# Side-chain swaps in a minibinder against a bacterial Mut7-C RNase domain-containing protein

Target sequence: MRFWIAPHLAFLVQWLRVLGVNVQLWDRRVILGQEEEAVVQWDRYPLPLEGIRINPITLSTPTQEALLKEFFELSGLQPGLEQMFKRCLRCNSLLIPITHEDAKQKWPDIPEYVLQTQKHFNWCNHCRKVYWAGTHVRNMIRTLEGWGVISNPKKSENFF

Starting binder: HIIEEVREFLKERDDLKELLELFEIFVRDYPEFASLFEDDEDDGYGYSPSGSSDEEVAEDMIEDFIVLVEFYADEDDEDLKELLRILEDHLNQ

Predicted structure:
Amino acid sequence: MRFWIAPHLAFLVQWLRVLGVNVQLWDRRVILGQEEEAVVQWDRYPLPLEGIRINPITLSTPTQEALLKEFFELSGLQPGLEQMFKRCLRCNSLLIPITHEDAKQKWPDIPEYVLQTQKHFNWCNHCRKVYWAGTHVRNMIRTLEGWGVISNPKKSENFF
Amino acid sequence: HIIEEVREFLKERDDLKELLELFEIFVRDYPEFASLFEDDEDDGYGYSPSGSSDEEVAEDMIEDFIVLVEFYADEDDEDLKELLRILEDHLNQ
Repeated sequence: MRFWIAPHLAFLVQWLRVLGVNVQLWDRRVILGQEEEAVVQWDRYPLPLEGIRINPITLSTPTQEALLKEFFELSGLQPGLEQMFKRCLRCNSLLIPITHEDAKQKWPDIPEYVLQTQKHFNWCNHCRKVYWAGTHVRNMIRTLEGWGVISNPKKSENFF
Repeated sequence: HIIEEVREFLKERDDLKELLELFEIFVRDYPEFASLFEDDEDDGYGYSPSGSSDEEVAEDMIEDFIVLVEFYADEDDEDLKELLRILEDHLNQ
């Protein structure tokens, strides 16, 4: 299932990718398919969907926290703990696990203590970025747990 | 720089009031996501769409705002065309 997000809600895209959701920002040039796709809009900024056969998911709450929770409620998806941190936040591509040697080759400026302490590295071939479970992964998990989006979170290193 | 320039451009044009409201939401909500990275850079750079800097988060926000402006821009809107030039010029630096 791919979700096309109204540009009015662009700030949700990265959070949804953290949670493993296949999302793209809808721009006006996108031709919507009929299978395995959905459109997400904000009720305060309705999209011009006349002639489009896809029934939209319409979010109605005013805050980022509430919008994210409403998305999962209305879409019927459950936040996939095992799906977290599997997508590139910039381009939505699935990340590729790589070795420490590959990570150093692809990003020579990785701090040495990261190479010594991190167990897993992932790679986005499209954006050419190396990912690992640093402090921000822990902060993201804490925020999502505090919002009630996820429960019983694993340690940050267990998501890679 | 770019955030204040866009804000002033939109404030000067009464017919762009809705777009100004959306821009202020973008400015507010993107920094909120990025603030999750403020606590400790010493653990190294990691899972981040911006690569670890406020400047990169701002550029991501600007890219997404361009999509929103293009969504509103019809062929006849000279103000939105000028706004797009301002935004795109910033990204091409």

All structures and binding effects here are calculated, and none has been measured.

## p.Glu18Pro, p.Leu68Tyr, p.Phe71Asn and p.Ala73Met

This candidate is predicted to be a much weaker binder than the starting design, which remains the reference. No reliable pose emerges. In the reference, binder Leu68 and Phe71, both in helix 3, rest against target Pro7 and His8, while binder Glu18 in helix 2 meets target Tyr45. Disturbing that nonpolar pair could be costly, as could a proline inside helix 2, but the effects cannot be separated.

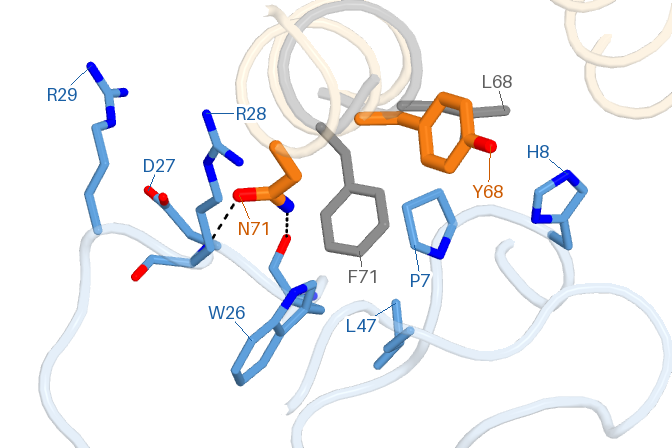
Swaps p.Phe71Asn and p.Leu68Tyr near target Pro7, His8, Trp26 and Leu47, with old side chains gray, new ones orange and target residues blue. Each close-up shows one of several predicted models, with close polar atoms joined by dashes; the text counts only contacts that most of the models share.

## p.Asp29Ser, p.Leu36Met, p.Phe71Ala and p.Ala73Pro

Predicted affinity is far lower, so the reference stands. The model cannot place this binder with confidence. Alanine lacks the reach of binder Phe71, which spans target Pro7, His8, Leu47 and Pro48. The swaps also alter helix 2 where Asp29 meets target Phe11 and Leu36 meets target Trp15 and Met140, so the loss may have several sources.

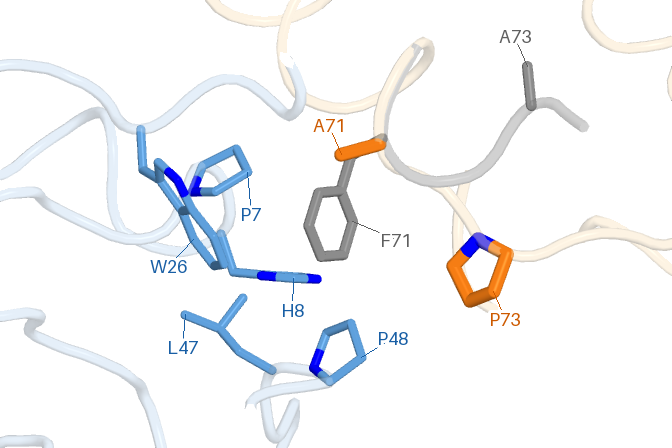
Swaps p.Phe71Ala and p.Ala73Pro, overlaid on the earlier design's pose, with target Pro7, His8, Leu47 and Pro48.

## p.Leu36Ala, p.Asp43Gly, p.Tyr45Trp and p.Glu56Asp

Together these swaps are predicted to boost binding, and the candidate becomes the reference. In the binder's long loop, Tyr45 contacted only target Trp132. Trp45 extends into a pocket lined by target Phe85, Leu95, Tyr131, Trp132 and Val137, where its larger ring plausibly buries more nonpolar surface.

Binder Ala36 gives up the leucine's packing and Gly43 loses hydrogen bonds to target Tyr113 and Thr135, while binder Phe33 gains target Val18 and Leu89. Tryptophan is an attractive explanation, though it is not tested alone.

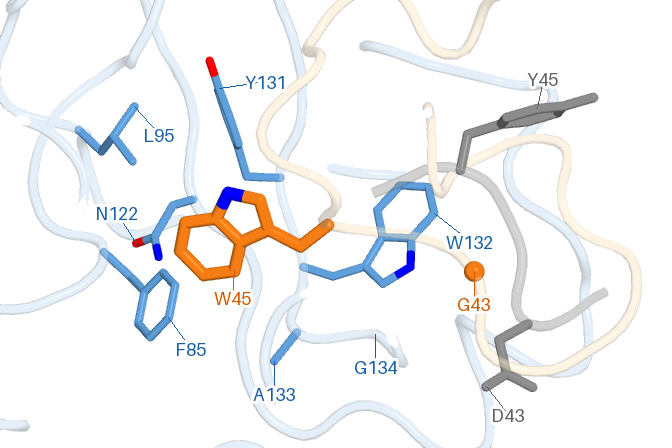
Swaps p.Tyr45Trp and p.Asp43Gly, with the old binder overlaid on the new pose, near target Phe85, Leu95, Tyr131 and Trp132.

## p.Glu41Val, p.Pro49Leu, p.Leu68Arg and p.Phe71Met

This combination is predicted to be very harmful and is discarded. It yields no dependable complex. Arginine brings a charge to where binder Leu68 touches target Pro7 and His8, and methionine replaces the neighboring flat ring. Either might loosen helix 3, although the loop also changes, where binder Pro49 lay against target Arg90, Lys129 and Tyr131.

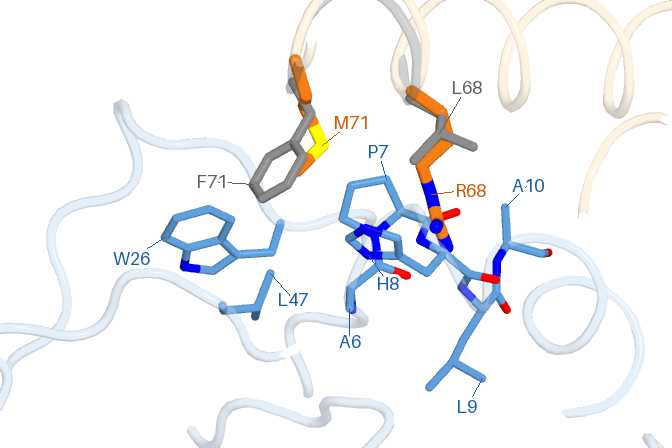
Swaps p.Phe71Met and p.Leu68Arg, overlaid on the earlier design's pose, beside target Pro7, His8, Trp26 and Leu47.

## p.Phe26Trp, p.Gly44Ala, p.Pro49His and p.Val67His

A far weaker binder is expected, leaving the reference unchanged. Binder His49 keeps target Lys129 but loses the proline's contacts with Arg90 and Tyr131. In helix 2, Trp26 retains target Ala10 but not Phe11, and binder Ile25 and Asp29 lose Phe11 too. New packing by binder Ala44 and Phe37 apparently cannot compensate.

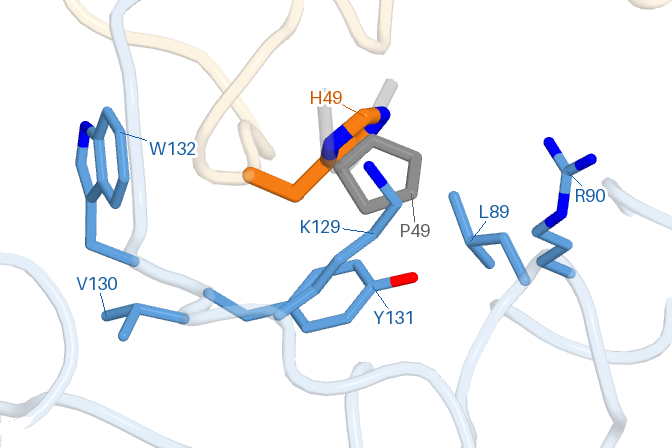
Swap p.Pro49His beside target Arg90, Lys129 and Tyr131.

## p.Tyr30Lys, p.Ser35Gly, p.Phe37Ile and p.Phe71Tyr

These swaps are predicted to diminish binding sharply, and none is kept. Binder Tyr71 preserves the phenylalanine's contacts and adds target Arg28, so the trouble may lie in helix 2. There, Lys30 loses the old ring's packing against target Phe11, and Ile37 loses target Pro111 and Trp132. Glycine at 35 may also destabilize the helix.

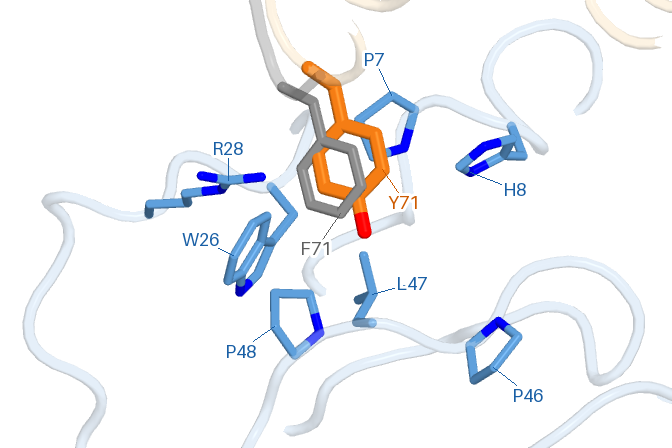
Swap p.Phe71Tyr among target Pro7, His8, Trp26, Arg28, Leu47 and Pro48.

## p.Pro31Val, p.Ala34Leu, p.Ser48Ala and p.Asp60Glu

Predicted affinity is lower, and the reference stays. Binder Glu60 keeps the hydrogen bond to target Gln14 but loses the salt bridge to Arg90, suggesting that side-chain length matters as well as charge. Binder Val31 also loses the proline's packing against target Phe11 and Trp15, and Leu34 no longer makes a backbone hydrogen bond to target His136.

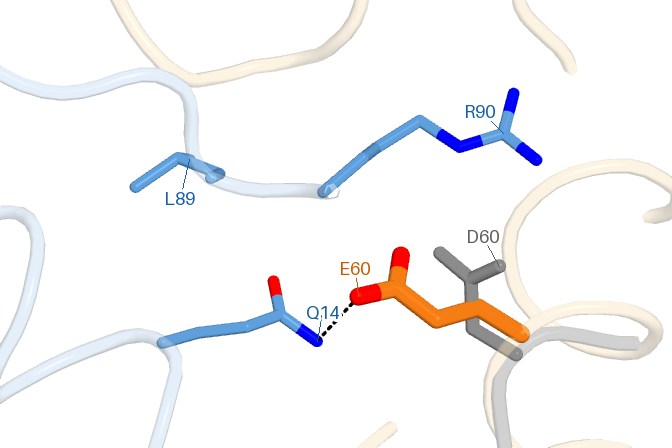
Swap p.Asp60Glu near target Gln14, Leu89 and Arg90.

## p.Phe26Gln, p.Glu32Gln, p.Tyr47Ala and p.Asp74Glu

The candidate is expected to be a stronger binder and takes over as the reference. Binder Tyr47 had shared target Phe85 and Tyr131 with Trp45. Ala47 rests on target Trp132 instead, while Trp45 now also reaches target Leu89 and Met140, former partners of the tyrosine. Perhaps one large ring fits this pocket better than two.

Binder Gln26 trades packing against target Ala10 and Phe11 for a hydrogen bond to the backbone of target His8, which may also contribute. Binder Gln32 makes no lasting contact, and Glu74 sits near the like-charged target Glu50.

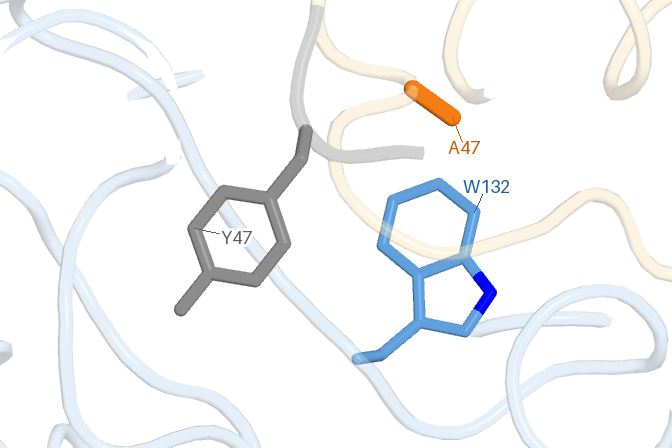
Swap p.Tyr47Ala beside target Trp132, with the old binder overlaid on the new pose.

## p.Ala36Leu, p.Trp45Phe, p.Ala47Tyr and p.Asp56Glu

This set is predicted to be harmful and is not carried forward. Binder Phe45 still reaches target Tyr131 and Val137, but loses Phe85, Leu89, Leu95, Trp132 and Met140. The restored binder Tyr47 finds no stable partner, and Leu36 only grazes target His136. A less completely filled pocket is a reasonable explanation.

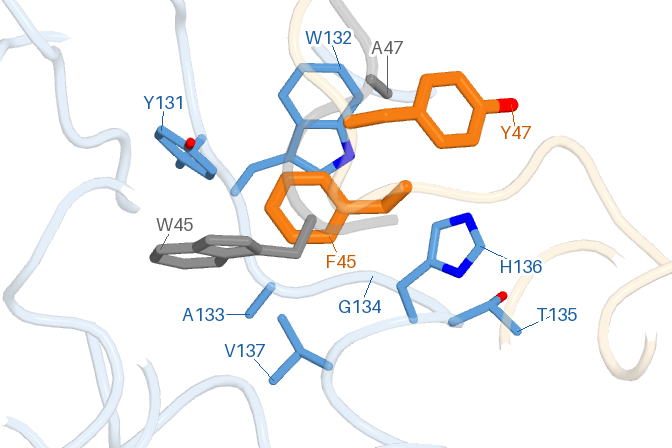
Swaps p.Trp45Phe and p.Ala47Tyr, with the old binder overlaid on the new pose, near target Tyr131, Trp132, His136 and Val137.

## p.Tyr30Glu, p.Asp42Tyr and p.Glu74Asp

Binding is predicted to fall steeply, so the reference holds. Binder Tyr42, in the loop, gains packing against target Pro111, Tyr113 and Val114 but sacrifices the aspartate's salt bridge to target Arg138. Binder Glu30 puts a charge where a ring had brushed target Ala10 and Phe11. The pose moves, and binder Glu21 and Ile25 leave target Tyr45, making any single cause hard to identify.

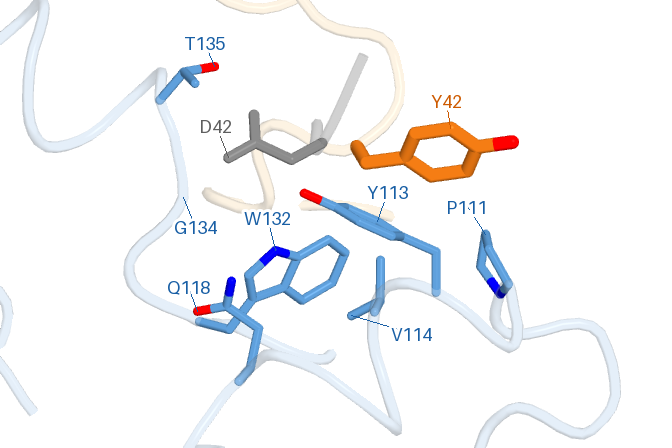
Swap p.Asp42Tyr against target Pro111, Tyr113, Val114 and Trp132.

## p.Ala36Ser, p.Asp60Gln, p.Val67Leu and p.Phe71Leu

These swaps are predicted to be harmless, with about the same affinity, and the reference is retained. Binder Leu71 covers less surface than phenylalanine but still meets target Pro7 and Trp26, while Leu67 keeps target Pro7 and Leu25. Binder Gln60 loses the salt bridge to target Arg90, and Ser36 lets go of target His136. Neither that bridge nor a ring at 71 seems indispensable here, though new packing by binder Pro31, Ser35 and Ala47 may offset the losses.

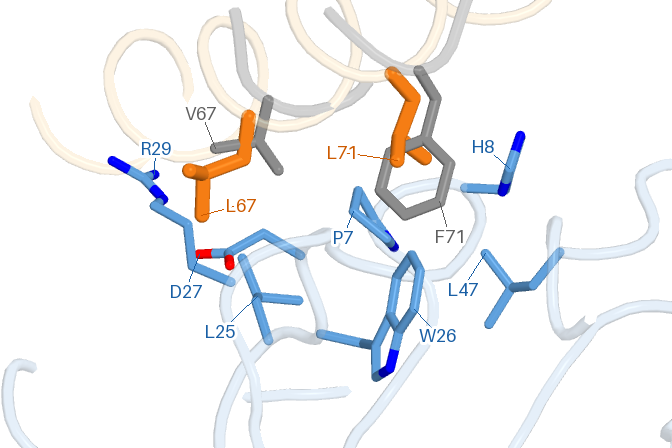
Swaps p.Phe71Leu and p.Val67Leu near target Pro7, Leu25 and Trp26.

## p.Asp29Ala, p.Asp54Lys and p.Asp64Asn

The trio is predicted to be helpful, making this candidate the reference. Binder Ala29 still touches target Phe11 but loses target Gln64. In helix 3, Asn64 keeps target Ala10 and Leu25, and Lys54 has no persistent contact. Removing negative charges beside nonpolar surfaces may lower the cost of shedding water.

The pose also shifts. Binder Gln32 gains target Trp147, Phe37 gains target Leu89, and the Ala36 backbone hydrogen-bonds to target Asn139. The benefit could come from this overall fit.

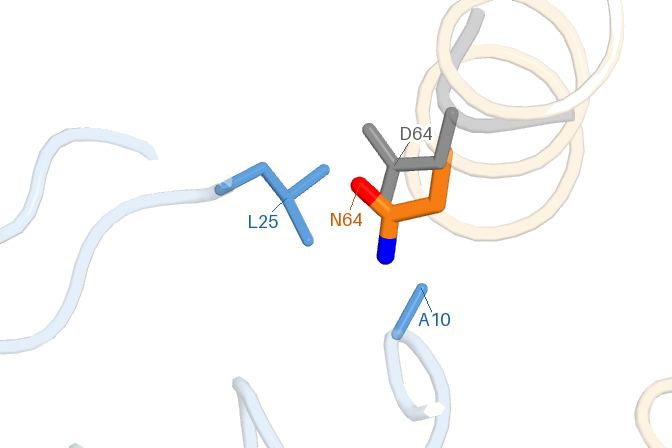
Swap p.Asp64Asn beside target Ala10 and Leu25.

## p.Asp42Thr, p.Gly43Asn, p.Leu68Pro and p.Tyr72Trp

A much weaker binder is expected, and the swaps are dropped. No convincing pose is found. In the reference, binder Asp42 and Gly43 form backbone hydrogen bonds along target Gly134, Thr135 and His136, a close approach that may favor glycine at 43. Proline at 68 probably disrupts helix 3, and tryptophan replaces binder Tyr72, which hydrogen-bonds to target His8.

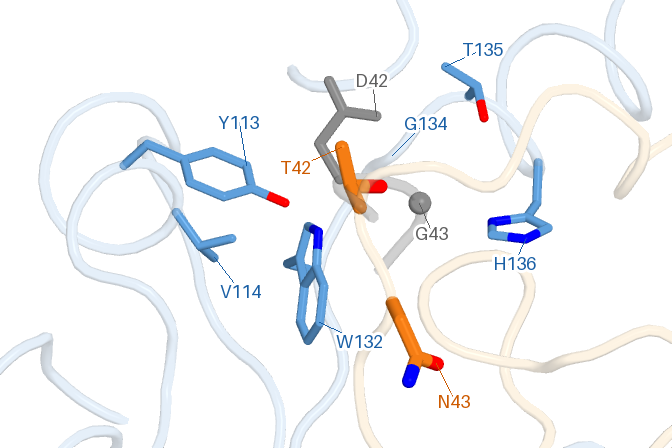
Swaps p.Asp42Thr and p.Gly43Asn near target Tyr113, Gly134, Thr135 and His136.

## p.Leu22Glu, p.Gly51Asp and p.Leu68Gly

Predicted affinity drops greatly, and the reference is unchanged. The binder's placement becomes uncertain. Binder Leu22 and Leu68 had both contacted target His8 from different helices, with Leu22 also touching target Tyr45. Replacing one with a charge and stripping the other's side chain probably dismantles this hydrophobic patch. Binder Gly51 had only skimmed target Lys129.

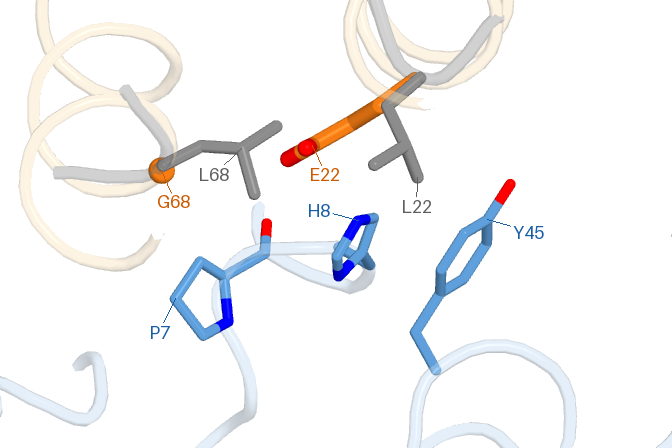
Swaps p.Leu22Glu and p.Leu68Gly beside target Pro7, His8 and Tyr45.

## p.Asp39His, p.Glu41Met and p.Trp45Met

These loop swaps are predicted to be strongly harmful and are rejected. Binder Met45 keeps none of tryptophan's pocket contacts, suggesting that a slender, flexible side chain is a poor substitute despite being nonpolar. Binder Met41 gains a backbone hydrogen bond to target Thr135, but positions 39 and 42 lose theirs, and Gly43 loses its bond to target Gly134.

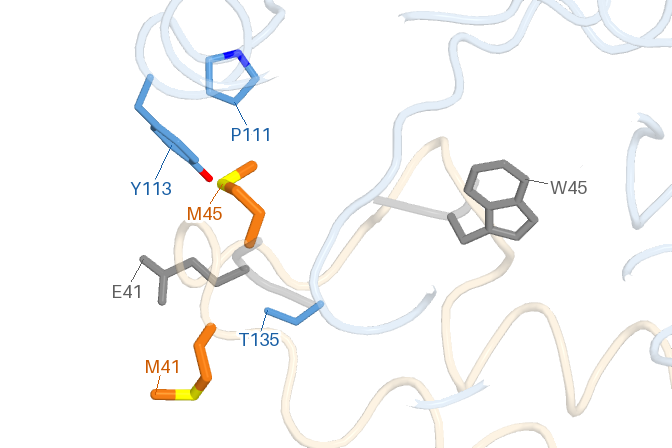
Swaps p.Trp45Met and p.Glu41Met, with the old binder overlaid on the new pose, near target Pro111, Tyr113 and Thr135.

## p.Ile25Phe, p.Ala29Thr, p.Phe33Asn and p.Ser48Phe

This candidate is expected to bind far more weakly, so the reference stays. Binder Phe33 had nestled among target Gln14, Trp15, Val18, Leu89 and Met140. Asn33 hydrogen-bonds to target Trp15 and Gln64, probably a poor exchange for that nonpolar burial. Binder Phe25 keeps its predecessor's partners, Thr29 loosens contact with target Phe11, and Phe48 trades a hydrogen bond with target Lys129 for packing against Trp107.

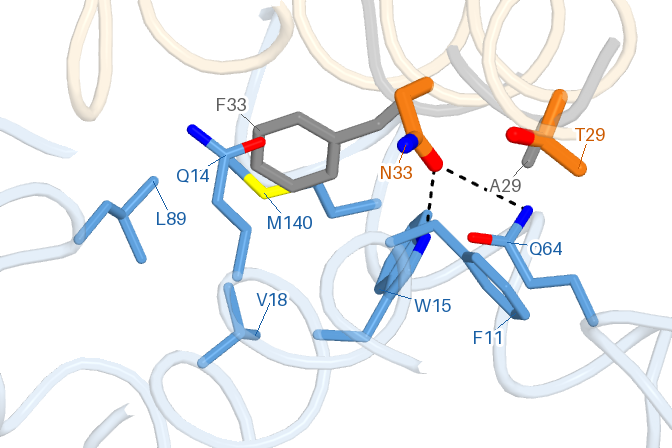
Swaps p.Phe33Asn and p.Ala29Thr near target Phe11, Trp15, Val18, Gln64 and Met140.

## p.Phe33Gln, p.Ala47Tyr, p.Val57Tyr and p.Phe71Glu

The swaps are predicted to diminish binding greatly and are not adopted. Binder Gln33 loses the phenylalanine's contacts, and Glu71 exchanges broad packing for a salt bridge to target Arg28. The pose shifts, with binder Tyr47 reaching target Phe85, Leu89, Leu95 and Tyr131, the pocket Trp45 fills in the reference. Making two hydrophobic anchors polar probably outweighs these new contacts.

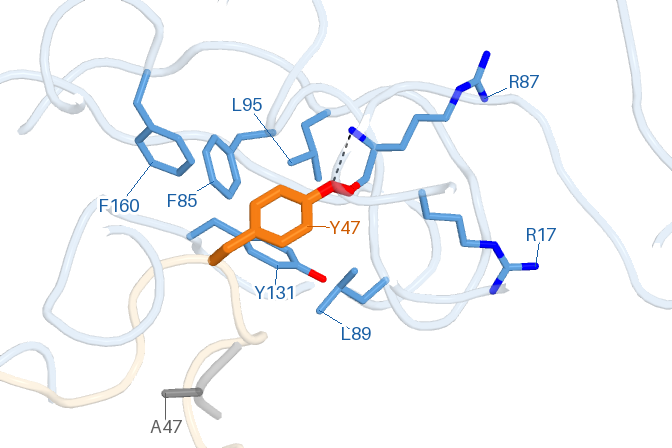
Swap p.Ala47Tyr, with the old binder overlaid on the new pose, among target Phe85, Arg87, Leu89, Leu95 and Tyr131.

## The resulting design

The best design carries p.Phe26Gln, p.Asp29Ala, p.Glu32Gln, p.Leu36Ala, p.Asp43Gly, p.Tyr45Trp, p.Tyr47Ala, p.Asp54Lys, p.Glu56Asp, p.Asp64Asn and p.Asp74Glu. It is predicted to bind far more strongly than the starting binder, with a confidently modelled interface.

Final sequence: HIIEEVREFLKERDDLKELLELFEIQVRAYPQFASAFEDDEDGGWGASPSGSSKEDVAEDMIENFIVLVEFYAEEDDEDLKELLRILEDHLNQ

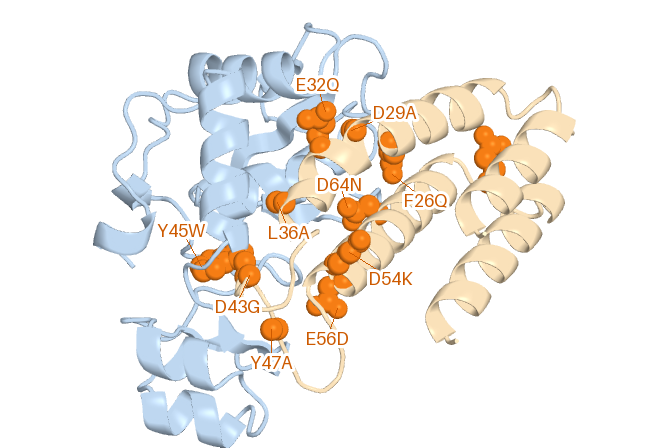
The whole final complex, with the target pale blue, the binder pale orange and side chains that differ from the start as orange spheres.

## What this target wants from a binder

Because swaps come in groups, each preference is an inference. The predictions favor tryptophan at binder position 45, filling the pocket around target Phe85, Leu89, Leu95, Tyr131 and Trp132. Small neighbors suit it: binder Gly43, Gly44, Gly46 and Ala47 make backbone hydrogen bonds along the target stretch from Val130 to His136.

In helix 2, they favor Phe33 and Phe37 near target Leu89 and Met140, with small residues at 29 and 36. Target Pro7 and His8 suit a nonpolar cluster of binder Leu22, Leu68 and Phe71, supported by Tyr72, though leucine at 71 is tolerated in one combination. Neutral binder Asn64 sits against target Ala10 and Leu25, while binder Asp56, Glu59, Asp60 and Glu63 supply negative charge around target Arg90.

The predictions argue against shrinking Trp45, restoring tyrosine at 47, making 22 or 33 polar, putting a tiny or strongly polar side chain at 71, and introducing proline or glycine at 68. Every candidate that replaces Leu68 loses a reliable pose, so keeping it is the safer choice.